The target is the putative acetyltransferase SA2342 from Bacillota, or possibly one domain of it: MNVLKRIKKQIVLGLVNSVFQGTHAFGIKRTLLNCCEGIQIGMGTKIVTPIHVPGVSSLEIGENCWIGRDFSLEGNGKVHIGSNCDLAPAIVCVTGSHEIGDYNRRAGEGYNSGIGIGDGSWLGTRTIILPGIDIGKAVVIGAGSVVTKNLAEGSVYVGNPAKLMRKL

The starting binder is a nanobody, numbered sequentially along its chain: QVKLQESGGGLVQPGESLTLSCAVSVRDISGYRLGWYRQAPGKQREMVASIFTGGITEYLDSVKGRFTVSRDNTKNTVKLQMNSLKPEDTAIYYCNAKDTADGYRRHYWGQGTQVTVSS

Computed backbone of the complex, before any changes:
């Protein structure tokens, strides 16, 4: 991403997170965000700002989603959200991590790993998703969960670490 | 022990198509993120296409619209359909499987298959 594209992304994020902050102006915000390289938001998707999508990271969201306030993409990886998803406030997608280093510095070599959320999924508030996690279609995740492993489609998961509560 | 075996590489003309296939020797492929990487001479290995356990796909920008990745969990295979091939697609293509159950630290690689696109 060149300097001009980075500056444009910063300006757009500044606008949607200030002037257009909140539960309104969904069409304008979608249009503005879609002007950013690495951001693609499908028709009908509504984003409650603020939203955090830093640097060279990429965010793709399908159609007809609800993205609650304070969605955060951390790191420089890619996040794919399918269509018809409902994300409650304060969802964190962690795409960056470190190898475990030696005794002198536990945060070793850094890396990024993408996250996928399948169509029709419903994520409760303050869910944290770790790097490299795939969430299947039509998954329900309880509030405050920490997702440390892939989640099978059509199921309810809760807790830290998130564990299967039941199949639907 | 996970073994990956690629097939389908070869020499083609610009604009032609190839289908790469990768057989993955595991009991249940459904818990793996699968993908294709490539390495051209003098360059770093780069992700070309990735397919998540839930079916969501990722593509390198330069191959979007031309390449399609798919998986068949009943046959333990992942395929890469490569259309409208260009000389810059010339590389060794590697199948990759990432087991997300152990914190996504284990990557399994095939031996690679050569794809050459020439005039």
């Amino acid at each position: 991403m060149n300097v001009l594209k980075r500056i444009k992304k910063q300006i757009v994020l500044g606008l949607v997170n200030s002037v257009f902050q909140g539960t309104h102006a969904f069409g304008i915000k979608r249009t503005l965000l879609n002007c950013c390289e690495g951001i693609q938001i499908g028709m009908g998707t509504k984003i409650v700002t603020p939203i955090h999508v830093p640097g060279v990271s990429s965010l793709e969201i399908g159609e007809n989603c609800w993205i609650g306030r304070d969605f955060s993409l951390e790191g420089n990886g890619k996040v794919h959200i399918g269509s018809n998803c409902d994300l409650a406030p304060a969802i964190v997608c962690v795409t960056g991590s470190h190898e475990i280093g030696d005794y002198n510095r536990r945060a070793g070599e850094g890396y990024n790993s993408g996250i996928g959320i399948g169509d029709g999924s419903w994520l409760g508030t303050r869910t944290i998703i770790l790097p490299g996690i795939d969430i299947g279609k039509a998954v329900v995740i309880g509030a405050g969960s920490v997702v440390t492993k892939n989640l099978a489609e059509g199921s309810v998961y809760v807790g830290n670490p998130a564990k299967l509560m039941r199949k639907l | 022990q996970v073994k990956l075996q690629e097939s389908g590489g070869g020499l083609v003309q610009p604009g032609e198509s190839l289908t790469l296939s990768c057989a993955v020797s595991v009991r249940d492929i459904s818990g793996y993120r699968l993908g294709w990487y490539r390495q051209a001479p003098g360059k770093q290995r780069e992700m070309v296409a990735s397919i998540f356990t839930g079916g969501i796909t990722e593509y390198l920008d330069s191959v979007k619209g031309r390449f399609t990745v798919s998986r068949d969990n009943t046959k333990n295979t992942v395929k890469l359909q490569m259309n409208s091939l260009k000389p810059e697609d010339t590389a060794i293509y590697y199948c990759n499987a990432k087991d997300t159950a152990d914190g996504y630290r284990r990557h399994y690689w095939g031996q690679g298959t050569q794809v050459t696109v020439s005039s």

The site combines target strands, including His80 and Ile115 to Ile117, with loops spanning Leu130 to Lys137 and Thr148 to Leu151. Every structure and every verdict on binding here comes from computation, not experiment. The starting nanobody has no reliable pose. Each design is compared with the template, the best sequence so far.

The first design changes Thr53 to Ile in CDR2, with no dependable contacts known for the threonine. It outperforms the start by a wide margin in silico and becomes the template. Ile53 rests against target Asp134 and Asn150, and its backbone hydrogen-bonds to Asp134. The larger nonpolar side chain probably helps seat CDR2 on these loops.

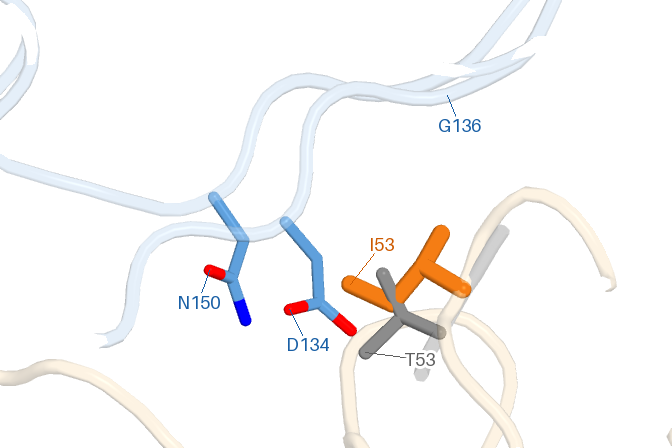
Thr53 to Ile beside target Asp134, Gly136 and Asn150, with the old side chain gray, the new one orange and target residues blue. Here and below, any dashes link polar atoms that lie close in one sampled model; the text follows the consensus of the predictions, so the two can differ.

In CDR1, Arg33 to Tyr replaces a residue that salt-bridges target Asp134 and hydrogen-bonds to the backbone of Gly114 and Gly132. The design scores far below the template. No convincing pose remains, presumably because tyrosine offers neither the positive charge nor the multiple donors that tie these three residues together.

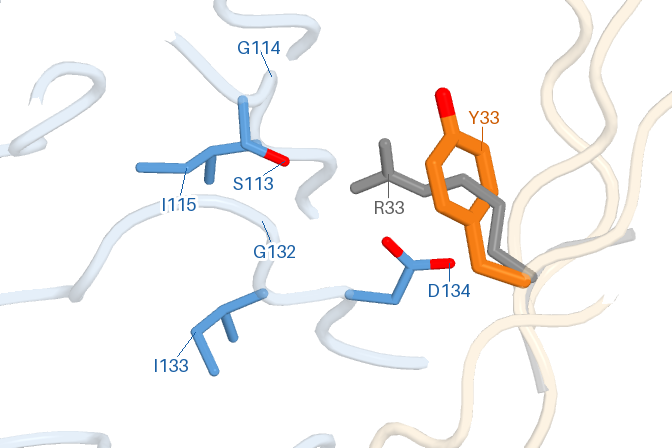
Arg33 to Tyr, overlaid on the earlier pose, near target Gly114, Gly132 and Asp134.

Gly54 to Asn adds a side chain where the binder only grazes target Ile135, Gly136 and Lys137. This is predicted to be advantageous and is carried forward. Asn54 hydrogen-bonds to the backbone of target Gly116 and Ile135 and lies against Gly118 and Gly136. An amide likely suits this glycine-rich patch, where main chain is accessible. Elsewhere, binder Glu58 trades a salt bridge with target Lys78 for a hydrogen bond to His80, and binder Gly103 forms a backbone hydrogen bond with target Thr148.

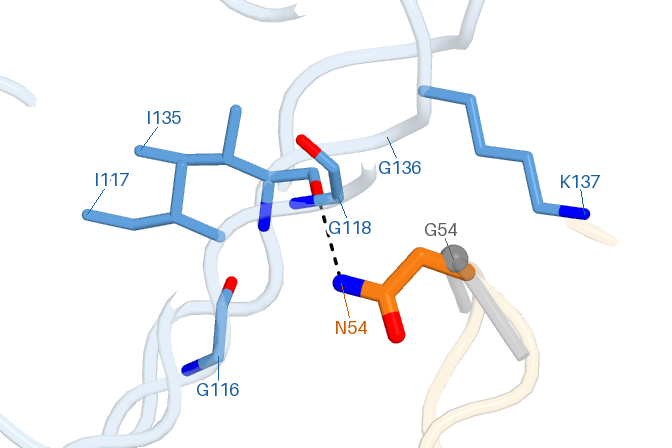
Gly54 to Asn among target Gly116, Gly118, Ile135 and Gly136.

Phe52 to His alters a CDR2 ring that lies across target His80, Ile115, Gly116 and Asp134. The design underperforms badly in silico. Histidine gains a hydrogen bond to Asp134 but leaves the other three residues, while binder Asn54 loses its bond to Gly116 and Glu58 loses hold of His80. One polar bond apparently cannot replace the broad packing.

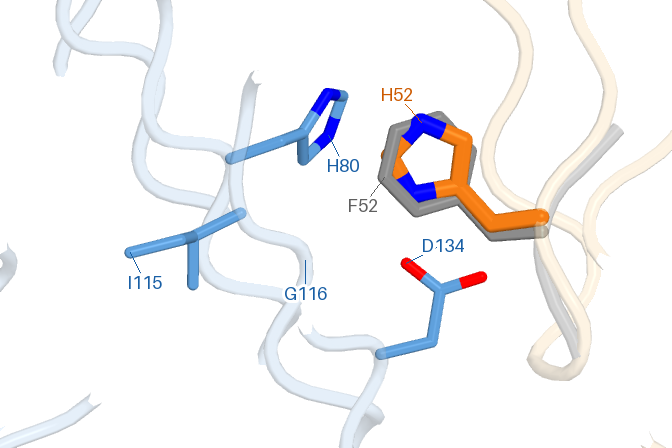
Phe52 to His with target His80, Ile115, Gly116 and Asp134.

Phe52 to Leu puts an aliphatic group against the same four target residues. It scores below the template. Leucine reaches only Asp134, and the same Asn54 and Glu58 contacts disappear, suggesting that hydrophobicity needs the ring's reach and flat shape to be useful here.

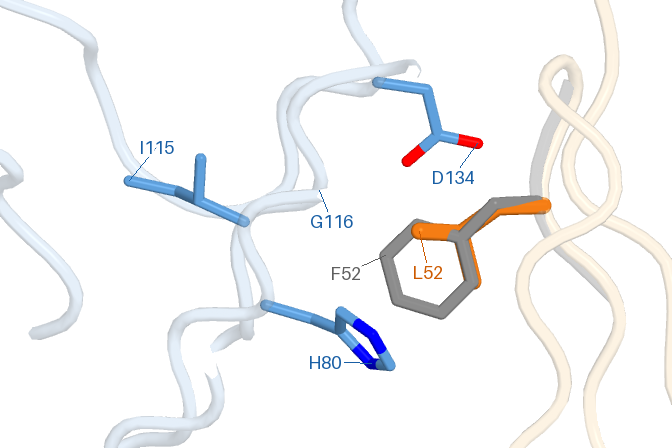
Phe52 to Leu with target His80, Ile115, Gly116 and Asp134.

The next design pairs Phe52 to Asn, at that same ring, with Asp102 to Gln, at a CDR3 residue that brushes target Thr148. The pair is predicted to be tolerated, with no clear gain, so the template stands. Asn52 touches only Asp134, and binder Asn54 and Ile56 lose contacts with Gly116. Gln102, however, leans on target Tyr111 and uses its backbone to hydrogen-bond to Tyr111 and Pro131. Gains in CDR3 may offset losses in CDR2, though neither substitution is tested alone.

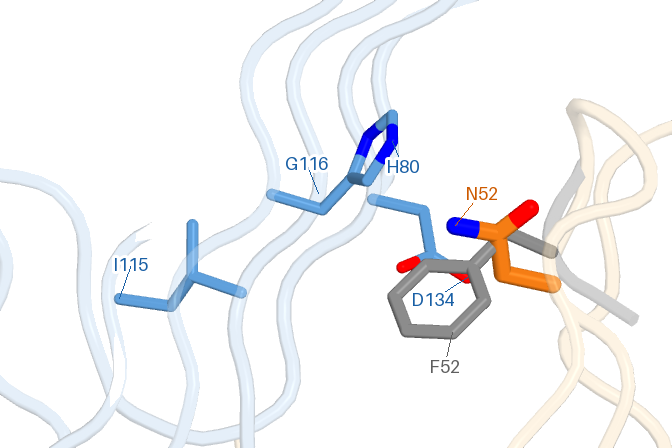
Phe52 to Asn with target His80, Ile115, Gly116 and Asp134.

Asp99 to Ser changes a CDR3 residue at the fringe of target Asn150. The design scores about level with the template and is not adopted. Serine finds no lasting partner, and the bond from binder Gly103 to target Thr148 lapses, so neither that bond nor the aspartate seems essential.

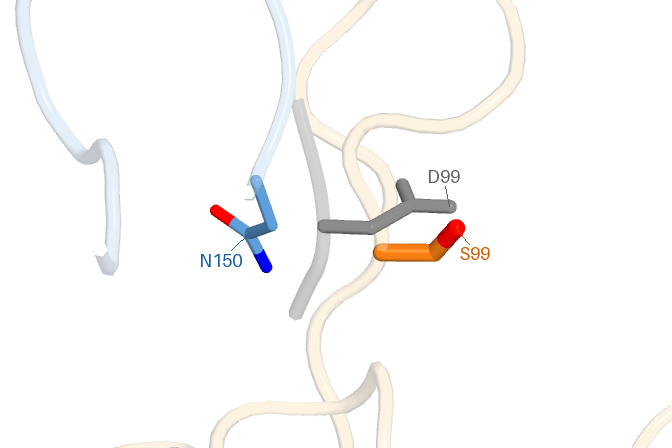
Asp99 to Ser near target Asn150.

Phe52 to Lys places a flexible, charged chain where the ring covers target His80, Ile115, Gly116 and Asp134. This is predicted to be severely damaging. The model no longer settles on a pose. Despite the nearby aspartate, lysine is probably a poor replacement for a flat nonpolar surface.

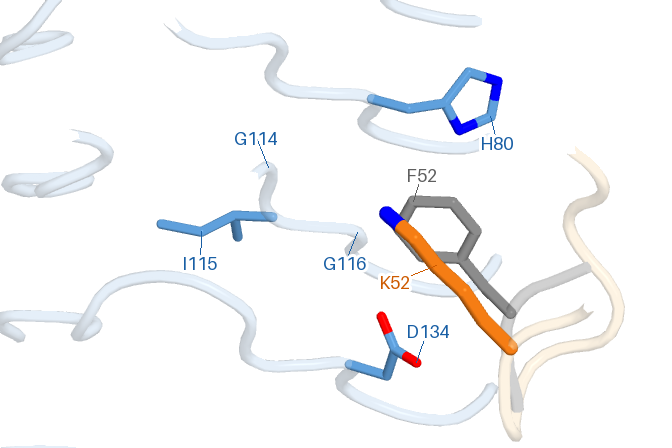
Phe52 to Lys with target His80, Gly114, Ile115, Gly116 and Asp134.

Thr100 to Gln lengthens a CDR3 residue that hydrogen-bonds to the backbone of target Gly132 and sits against Ile133. It scores far below the template. The binder shifts, with Gln100 bonding to target Asn150 instead and binder Tyr104 moving onto Gly132 and Asp134. Binder Gly31 loses its backbone bond to Asn150, and Arg33 its packing on Asp134. Glutamine may be too long for the original niche.

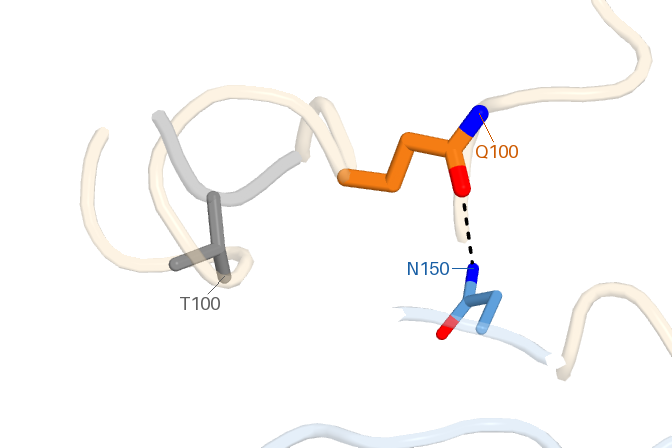
Thr100 to Gln near target Asn150, with the old binder overlaid on the new pose.

Ile53 to Val removes one carbon from a residue now lying against target Asp134 and Gly136. The design underperforms heavily in silico. Valine keeps the Asp134 contacts, including the backbone bond, but falls short of Gly136. Binder Gly31 and Arg33 also lose their bonds to target Asn150 and Gly132, so the extra carbon may help hold CDR1 in place as well.

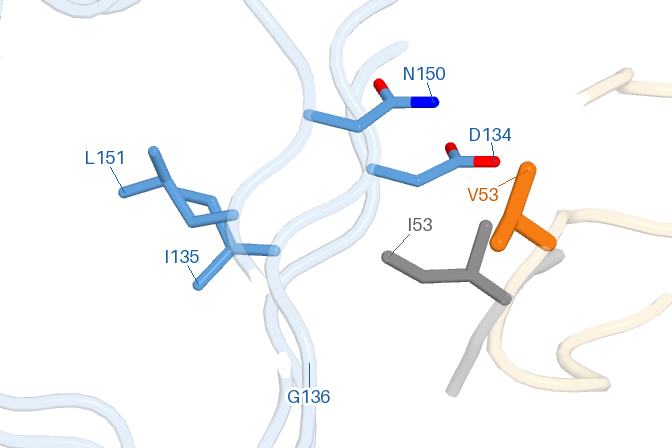
Ile53 to Val with target Asp134, Gly136 and Asn150.

Phe52 to Ile and Asn54 to Ser together change the ring over target His80, Ile115, Gly116 and Asp134 and the amide bonded to Gly116 and Ile135. The combination is predicted to be strongly damaging. No trustworthy pose emerges. Both replacements have less reach, but their effects cannot be separated.

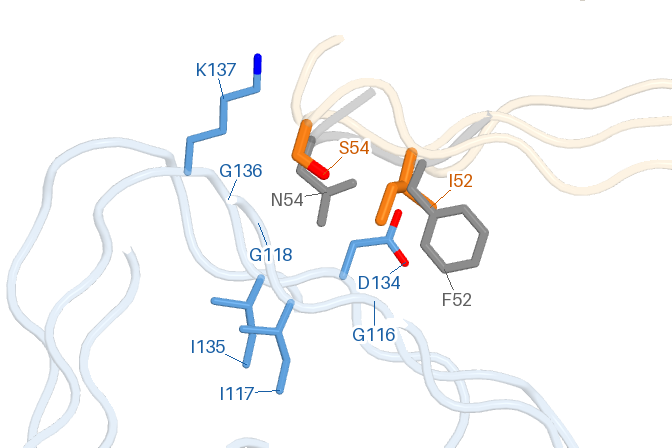
Phe52 to Ile and Asn54 to Ser, overlaid on the earlier pose, near target Gly116, Asp134 and Ile135.

Ile53 to His brings a polar ring to the contact with target Asp134 and Gly136. It scores far below the template. The placement becomes uncertain, perhaps because a rigid imidazole cannot fit the surface as isoleucine does.

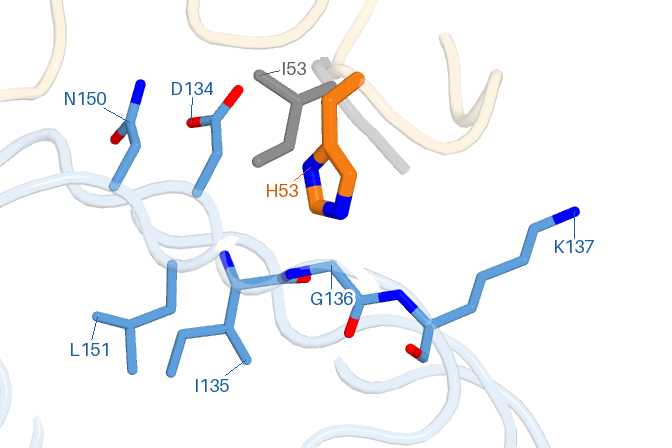
Ile53 to His, overlaid on the earlier pose, near target Asp134, Gly136 and Asn150.

Thr100 to Ser keeps the hydroxyl but drops the methyl of the residue contacting target Gly132 and Ile133. The design underperforms in silico. The pose shifts, leaving serine just skimming target Asn150, and binder Gly31 and Arg33 lose their bonds to Asn150 and Gly132. A hydroxyl alone seems unable to hold this position.

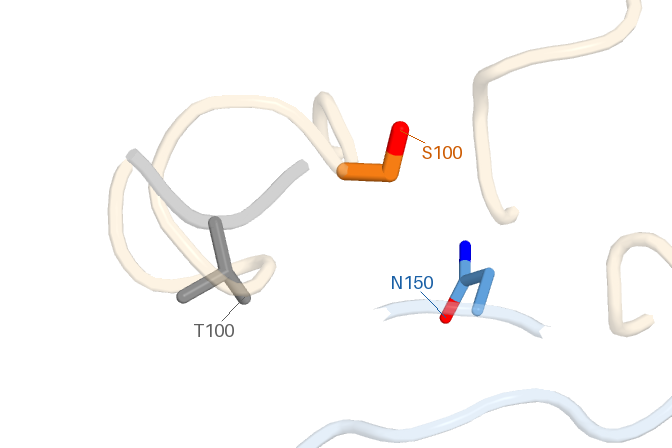
Thr100 to Ser near target Asn150, with the old binder overlaid on the new pose.

Thr100 to Val, at the same Gly132 and Ile133 contact, comes with Tyr104 to Ile, where the tyrosine has no consistent target partner. This design scores above the template and replaces it. Val100 gives up the hydrogen bond but nestles against both residues, while Ile104 only grazes the target's own Ile100. Valine shares threonine's compact branched shape, which glutamine and serine lack, so shape plausibly matters more than polarity. The gain still cannot be assigned to either substitution alone.

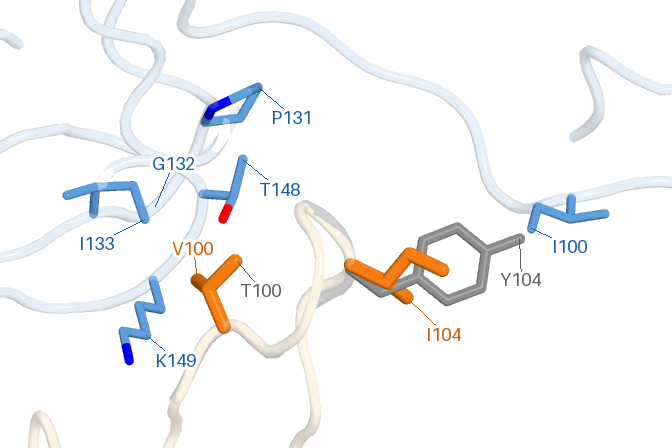
Thr100 to Val and Tyr104 to Ile with target Ile100, Gly132 and Ile133.

On this template, Ile53 to Val again shortens the side chain against target Asp134 and Gly136. It is predicted to be damaging, though less so than before. The Gly136 contact again vanishes, and binder Lys98 loses a hydrogen bond to target Ser113. The repeated loss suggests that reaching Gly136 matters.

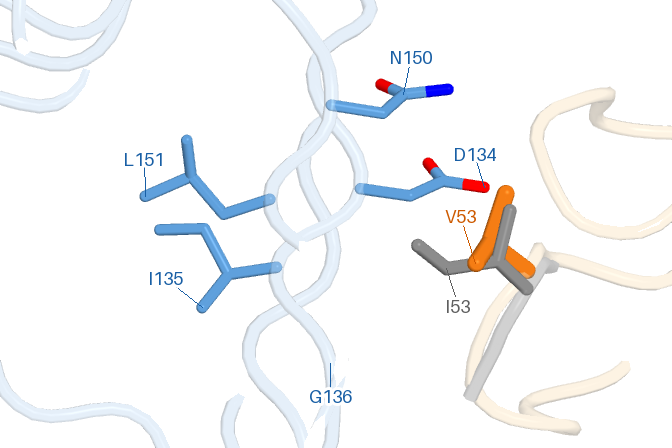
Ile53 to Val with target Asp134, Gly136 and Asn150.

The best design carries Thr53 to Ile, Gly54 to Asn, Thr100 to Val and Tyr104 to Ile, and far outperforms the start in silico, with a confidently modelled interface: QVKLQESGGGLVQPGESLTLSCAVSVRDISGYRLGWYRQAPGKQREMVASIFINGITEYLDSVKGRFTVSRDNTKNTVKLQMNSLKPEDTAIYYCNAKDVADGIRRHYWGQGTQVTVSS

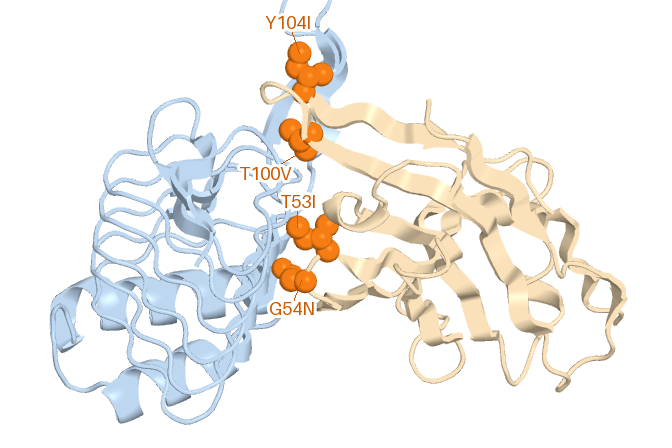
The final complex, with the target pale blue, the binder pale orange and side chains differing from the start as orange spheres.

The predictions favor a binder that surrounds target Asp134 and engages the accessible backbone nearby. Arg33 supplies the positive charge and hydrogen-bond donors, Phe52 a flat nonpolar ring over target Ile115 and Gly116, Ile53 an aliphatic chain reaching Gly136, and Asn54 an amide for the main chain of Gly116 and Ile135. Binder position 100 favors a small branched residue against target Gly132 and Ile133. At the edges, binder Ile56 and Glu58 meet target His80, Lys98 bonds to Ser113, and Arg105 salt-bridges Glu99, although none is tested by substitution. Binder position 99 appears forgiving. The models argue against trading Arg33 for tyrosine, replacing Phe52 without compensation elsewhere, shortening Ile53 or making it a polar ring, and putting a longer or smaller polar residue at position 100.